The target was the MJ1316 RNA cyclic group end recognition domain-containing protein of a Candidatus Woesearchaeota archaeon, or possibly one domain of it. Its site combined helices, strands and loops bearing both hydrophobic and charged side chains.

Target: MQTIRELLNKIRWDKKENPKEYTIGYLDRVKNRIIKLPLDELEELKTADFSFTIYDEQGHSHQIPFHRIKRVWKKNVLVWERKGLFLE

Starting nanobody (VHH): QVQLVESGGGLVQPGGSLRLSCAASGFTFEDYRMNWYRQVPGQGLEWVTSIFLSGRTLYADSVKGRFTVSRDNPKSTVSLQMNSLKPEDTGVYYCMANRVFKPEDKHWGQGTQVTVSS

Co-folded model of the target and the binder:
Amino acid sequence: MQTIRELLNKIRWDKKENPKEYTIGYLDRVKNRIIKLPLDELEELKTADFSFTIYDEQGHSHQIPFHRIKRVWKKNVLVWERKGLFLE
Amino acid sequence: QVQLVESGGGLVQPGGSLRLSCAASGFTFEDYRMNWYRQVPGQGLEWVTSIFLSGRTLYADSVKGRFTVSRDNPKSTVSLQMNSLKPEDTGVYYCMANRVFKPEDKHWGQGTQVTVSS
Repeated sequence: MQTIRELLNKIRWDKKENPKEYTIGYLDRVKNRIIKLPLDELEELKTADFSFTIYDEQGHSHQIPFHRIKRVWKKNVLVWERKGLFLE
Repeated sequence: QVQLVESGGGLVQPGGSLRLSCAASGFTFEDYRMNWYRQVPGQGLEWVTSIFLSGRTLYADSVKGRFTVSRDNPKSTVSLQMNSLKPEDTGVYYCMANRVFKPEDKHWGQGTQVTVSS
């Protein structure tokens, strides 16, 4: 089974992949909802830490663990989804 | 050949305004996030603002409400309107183009000096 880390590494290092075609959906625990973010709008991908960073609405950097990523789309087609989403 | 060339820096009195410009060539401009950083004397490089492919903008707390970033994709330029300038804003301003998933595609300009002094 492809993990989220394996998918993100493929998108990062496979020269045939274009990150701008991808969108991630991650859980924002403060707002308790899924936030969609184009993959090229991340601040940094910290694969060794199993996390990524984003800038919040105030311009502050936040590190978000990969396990909060729930869905990934390529050109608006769902290509990855975390199992058990509704039981959480 | 990728090039980023900043312009518009200079000497201005506190409370004044400047507009910086960054002209890009050698890459598909609309595919890149554009960023402004500044080097303040005696301090490290400080992120100032970013403008994403979508036109979405982010600002450091120290410049919010005073600075406005914009991009013109047909002209391959990014601009920084700086209002209500303070002595703390003095530094060398660099534009930077990047794609987060292609870290080797980070490109820097040469910088333009902004001096805020009476």

Numbering ran sequentially along each chain, without an antibody scheme, and residues belong to the binder unless marked as the target's. All structures and binding effects were computed, and would need to be confirmed by experiment.

Candidate 1 carried V100G and P103D in CDR3, where V100 had packed against target L42 and E44, and P103 against target R12. It scored below the starting design, which remained the running best. No reliable pose emerged, perhaps because removing valine's bulk and proline's rigidity loosened the loop.

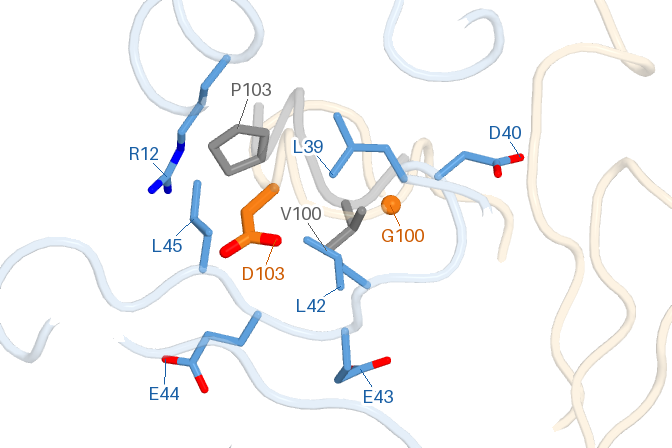
V100G and P103D near target R12, L42 and E44, with old side chains gray, new ones orange and target residues blue. Each close-up shows one of several predicted models, with close polar atoms joined by dashes; the description keeps to bonds found in a majority of the models.

Candidate 2 combined R56Y in CDR2 with P103Y. R56 had formed a salt bridge with target E41, and P103 had rested on target R12. The predicted effect was negative. The binder could not be placed with confidence, and either bulky ring may have fitted poorly.

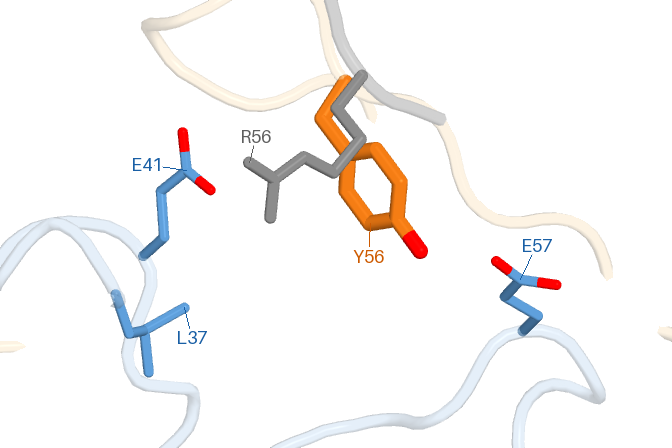
R56Y with target L37, E41 and E57.

In candidate 3, D31G in CDR1 and R56N replaced the salt-bridge partners of target K20 and E41, respectively. The pair was predicted to weaken binding. Its pose was uncertain, plausibly because two charge pairs were removed at once.

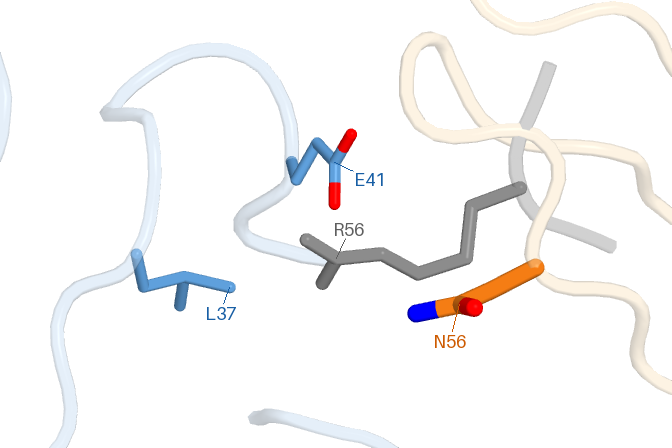
R56N with target L37 and E41.

Candidate 4 introduced R33S in CDR1 and Y59W in CDR2. R33 had hydrogen-bonded to the backbone of target L42, while Y59 had only grazed target Q58 and G59. This design was inferior by the score and had no dependable pose. Serine was probably too short to make arginine's bond, although the tryptophan could also have mattered.

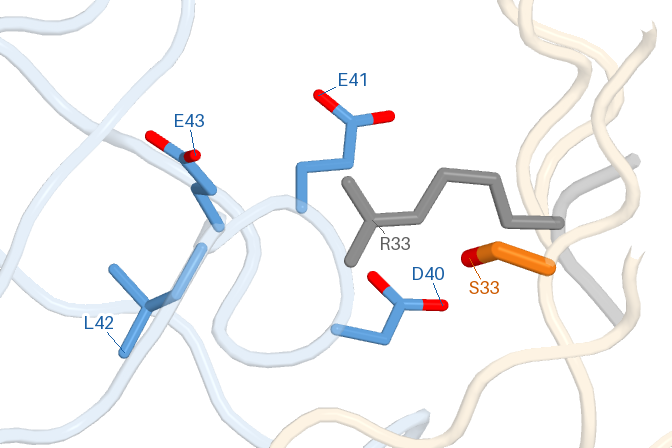
R33S with target D40, E41, L42 and E43.

Candidate 5 paired V100N with F101Y. V100 had lain against target L42 and E44, and F101 in a largely hydrophobic pocket of target L8, I11, R12, P19, L39, L42 and L45. The edits were predicted to be harmful, and the complex was poorly defined. Both added polar groups, which are costly to bury among leucines.

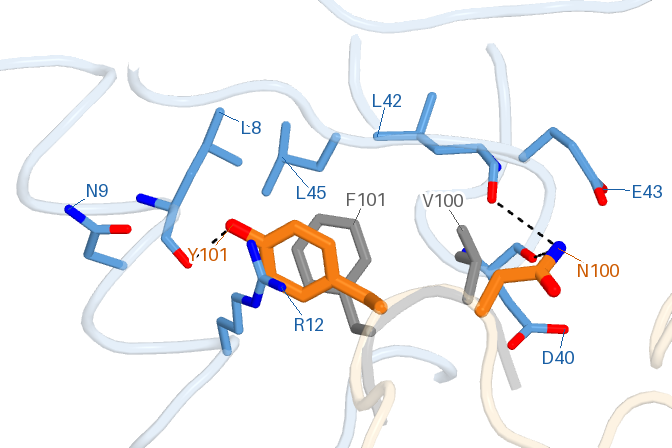
F101Y and V100N with target L8, R12, L42 and L45.

Candidate 6 took D31I and Y59W, altering the partner of target K20 and the tyrosine at the margin of target Q58 and G59. It scored below the running best, with no trustworthy pose. Isoleucine cannot pair with lysine's charge, but that loss was not separated from the tryptophan's effect.

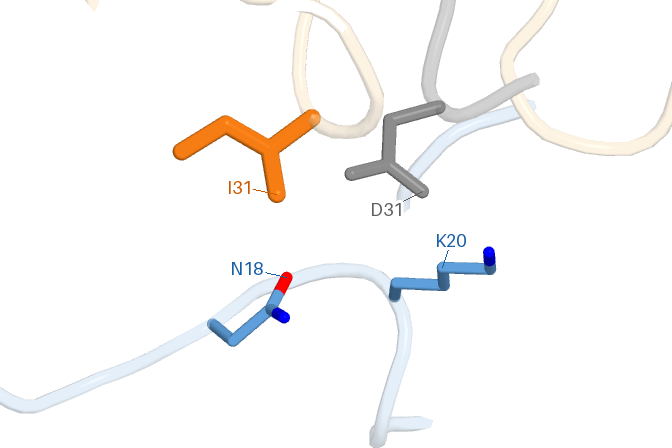
D31I with target N18 and K20.

In candidate 7, R56L replaced the arginine paired with target E41, and F101M the ring in the hydrophobic pocket. The edits were predicted to strengthen binding, and this became the running best. M101 packed on target R12, P19, L39 and L45, while L56 only brushed target Y55. R99 in CDR3 gained a hydrogen bond to target N18 and a salt bridge to target D40. In CDR2, the S54 backbone bonded to target E41, and F52 lost its packing on that residue. Flexible methionine may have let the binder settle differently, though neither edit was tested alone.

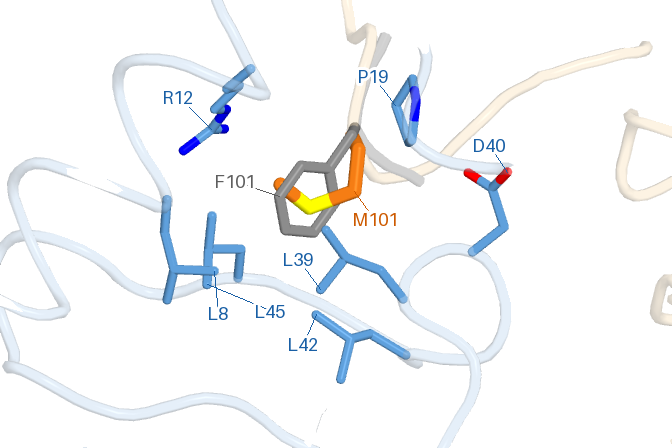
F101M with target L8, R12, P19, L39, L42 and L45.

Candidate 8 added L53P and L58S in CDR2, where the leucines had packed on target D40 and Y55, respectively. The predicted effect was strongly positive, and both edits were carried forward. P53 lay only lightly against target D40 and E41, whereas S58 kept the contact with target Y55 and hydrogen-bonded to the backbone of target G59. F52 now packed on target E41 and E43, and L56 on target Y55. A stiffer loop, the new hydrogen bond, or both could explain the gain.

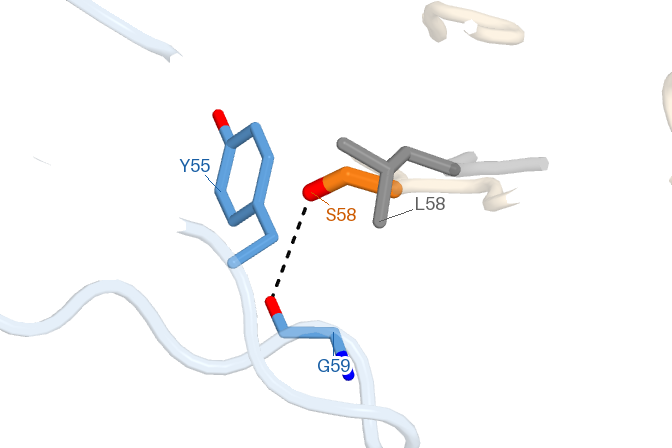
L58S with target Y55 and G59.

Candidate 9 contained D31E and P53G. D31 had packed and formed a salt bridge with target K20, and P53 had skimmed target D40 and E41. It was inferior by the score. E31 kept both interactions, but G53 made no stable contact. F52 traded target E43 for target L42, the S54 backbone bond was lost, and L56 left target Y55. These shifts suggested that proline had been holding CDR2 in shape.

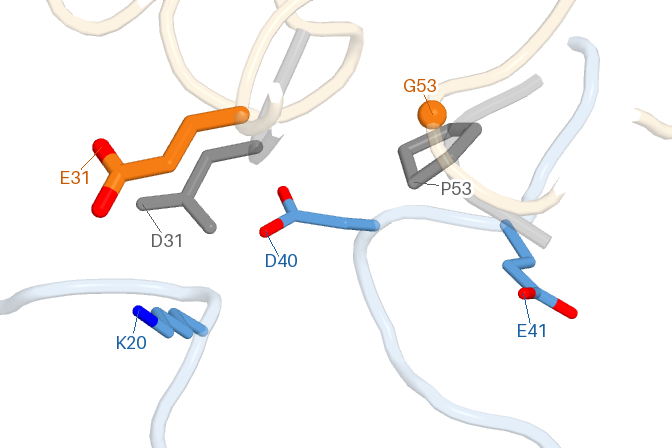
D31E and P53G with target K20, D40 and E41.

Candidate 10 changed CDR3 through K102R and E104N. K102 had hydrogen-bonded to the backbone of target I11, R12, D14 and E17 and packed on target P19, while E104 had packed on target W13. The pair was predicted to be harmless, scoring about level with the running best, and was not retained. R102 kept those contacts except the bond to target D14, and N104 scarcely reached target W13. Either long, positive side chain apparently suited this cluster of backbone oxygens.

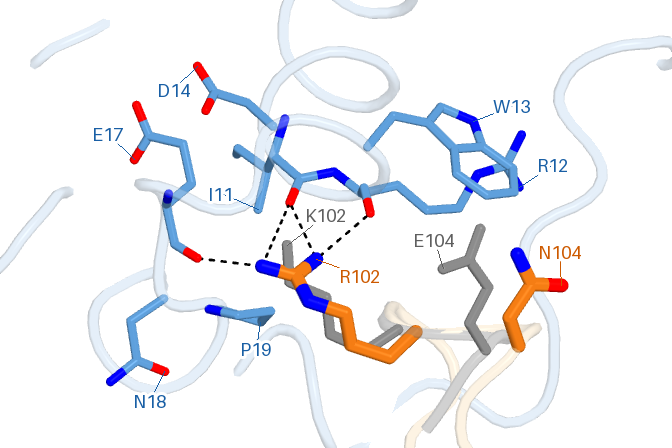
K102R and E104N with target I11, R12, W13, D14, E17 and P19.

Candidate 11 joined S58M to the reversion M101F. S58 had contacted target Y55 and G59, and M101 target I11, R12, P19, L39 and L45. It scored far below the running best, without a reliable pose. Phenylalanine had fitted the starting design, so the loss may have reflected an undoing of earlier gains at both positions, including the serine's hydrogen bond.

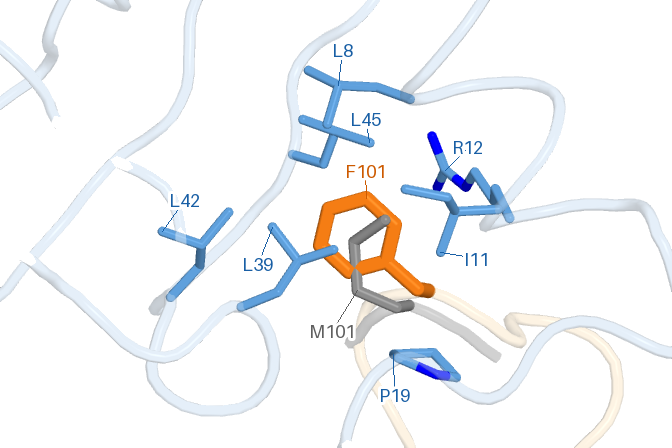
M101F with target L8, I11, R12, P19, L39, L42 and L45.

Candidate 12 bore R33Y and L56F. R33 had bonded to the backbone of target L42 and E43, and L56 had packed on target Y55. Binding was predicted to weaken sharply, and the placement was uncertain. Tyrosine probably could not reproduce arginine's bonds, and phenylalanine may have crowded the target's ring.

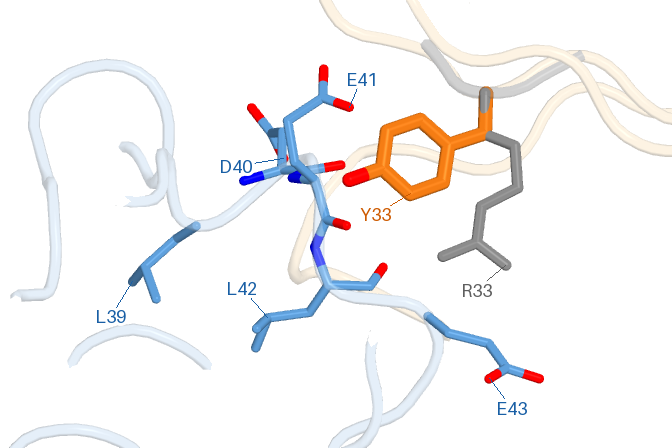
R33Y, laid onto the earlier design's pose, with target E41, L42 and E43.

In candidate 13, F52R replaced a ring lying on target E41, E43 and Y55, and L56I another neighbour of target Y55. The predicted effect was strongly negative. R52 packed on target Y55, both R52 and R33 formed salt bridges with target E43, and V100 packed on that glutamate too. I56 made no lasting contact. The added charge pairs thus brought no net benefit, and the contacts did not explain the size of the drop.

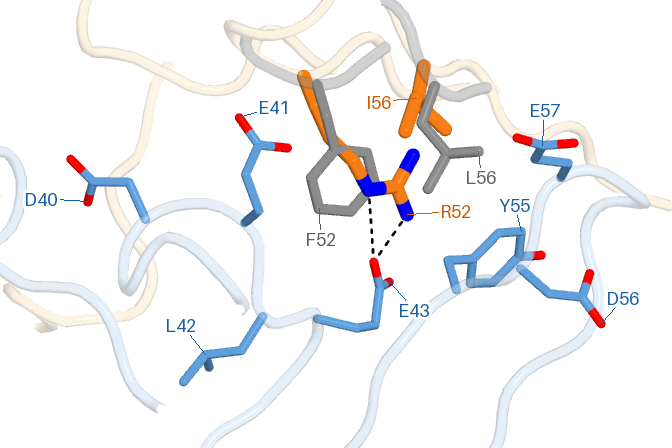
F52R and L56I with target E41, E43, Y55, D56 and E57.

Candidate 14 applied M101D to the pocket residue and E104Y to the neighbour of target W13. It was far inferior by the score, and no convincing complex formed. Burying a carboxylate among hydrophobic side chains was the likelier cause, though the tyrosine could have contributed.

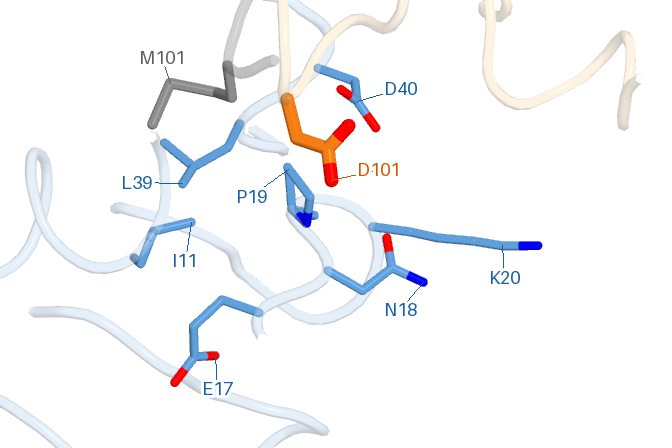
M101D, laid onto the earlier design's pose, with target I11, P19 and L39.

Candidate 15 combined R33W and V100F, at residues that had bonded to the backbone of target L42 and E43 and packed on target L42 and E44, respectively. The edits were predicted to be very harmful. The pose was unresolved, possibly because two large rings competed for the same stretch of target.

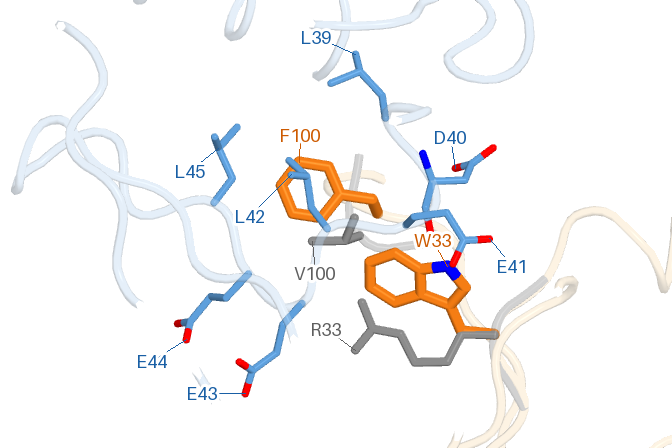
V100F and R33W, laid onto the earlier design's pose, with target L42, E43 and E44.

For candidate 16, the edits were F52Q and V100Y, where the old residues had covered target E41, E43 and Y55, and target L42 and E44. The score fell far below that of the running best, and no pose was dependable. Glutamine offered less nonpolar surface, and tyrosine may have been too large for valine's place.

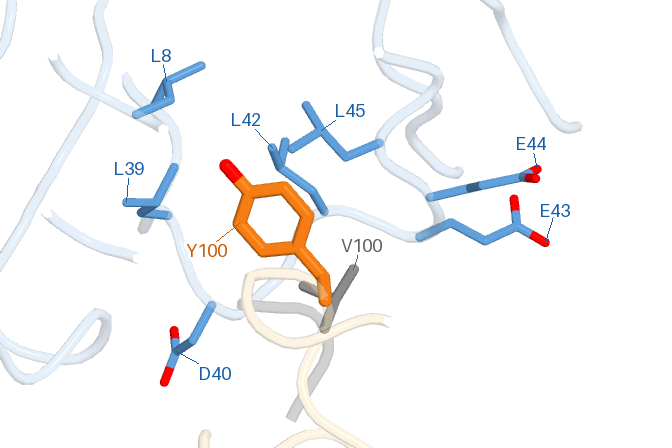
V100Y with target L42, E43, E44 and L45.

Candidate 17 carried V100N and K102N, altering the packing on target L42 and E44 and the lysine bonded to the target backbone around R12. They were predicted to weaken binding greatly, and left the pose in doubt. Asparagine is more polar than valine and lacks lysine's reach and charge, so either edit could have been responsible.

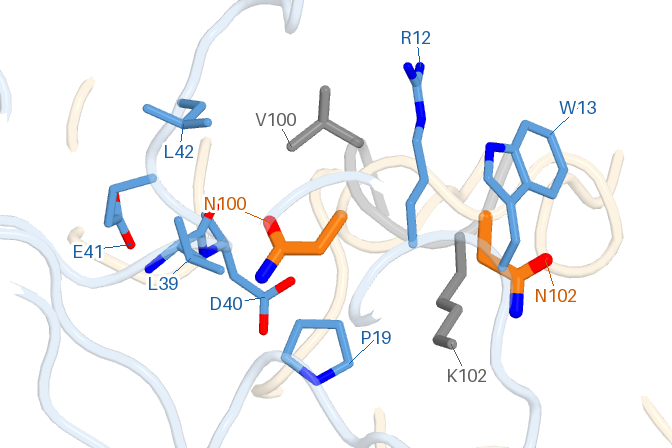
V100N and K102N, laid onto the earlier design's pose, with target R12, P19 and L42.

Candidate 18 paired F52H, at the ring on target E41, E43 and Y55, with V100F beside target L42 and E44. The predicted effect was markedly negative, again with no secure placement. Histidine's polarity may have hurt, and the result echoed the other designs with a ring at position 100.

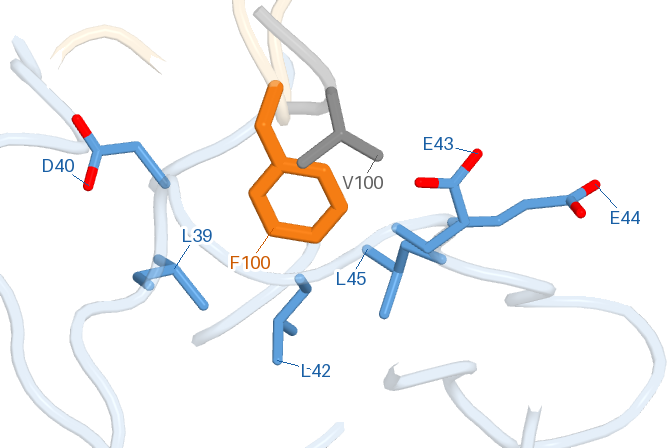
V100F with target L42, E43, E44 and L45.

Candidate 19 introduced F52L and E104N, whose predecessors had packed on target E41, E43 and Y55, and on target W13. It scored above the running best and replaced it. L52 kept target E41 and Y55, N104 made only faint contact with target W13, and S58 gained packing on target G59. Since E104N had appeared in a neutral pair, the smaller, still hydrophobic leucine was the more likely source of the gain, although it was not isolated.

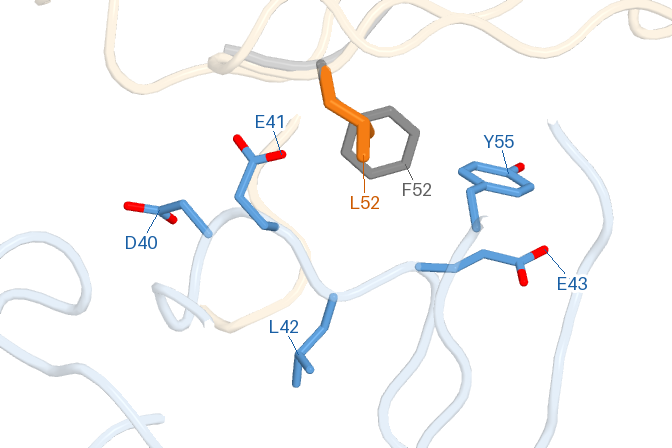
F52L with target E41, E43 and Y55.

Candidate 19 was the best design overall, carrying F52L, L53P, R56L, L58S, F101M and E104N. It scored far above the start, and its interface was predicted with confidence.

Final sequence: QVQLVESGGGLVQPGGSLRLSCAASGFTFEDYRMNWYRQVPGQGLEWVTSILPSGLTSYADSVKGRFTVSRDNPKSTVSLQMNSLKPEDTGVYYCMANRVMKPNDKHWGQGTQVTVSS

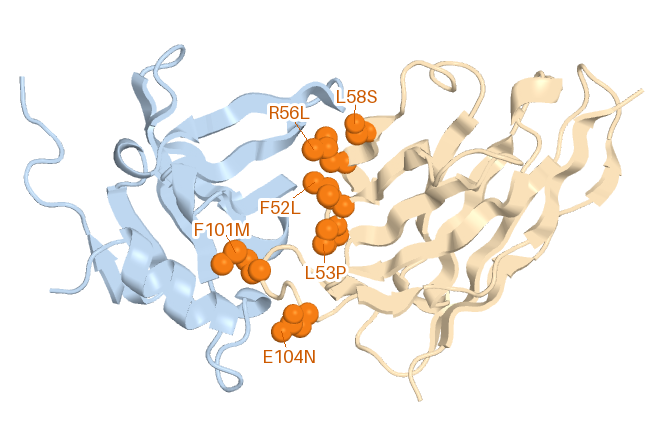
The final complex, with the target pale blue, the binder pale orange and side chains that differ from the start as orange spheres.

Although all edits came in pairs, the predictions favored a consistent pattern. In CDR3, they favored a flexible hydrophobic methionine at 101 for the pocket of target L8, I11, R12, P19, L39 and L45, and a compact valine at 100 against target L42 and E44. Position 102 suited a long, positive side chain directed at the target backbone, with R99 paired to target D40 and P103 resting on target R12 and W13. In CDR2, the preferred set was leucines at 52 and 56 around target Y55, proline at 53, and serines at 54 and 58 bonding to target E41 and G59. In CDR1, it was an acid at 31 for target K20 and arginine at 33 for the backbone of target E43. The predictions disfavored designs with added polar groups at 52, 100 or 101, rings at 33, 56, 100 or 103, or glycine at 31, 53 or 100.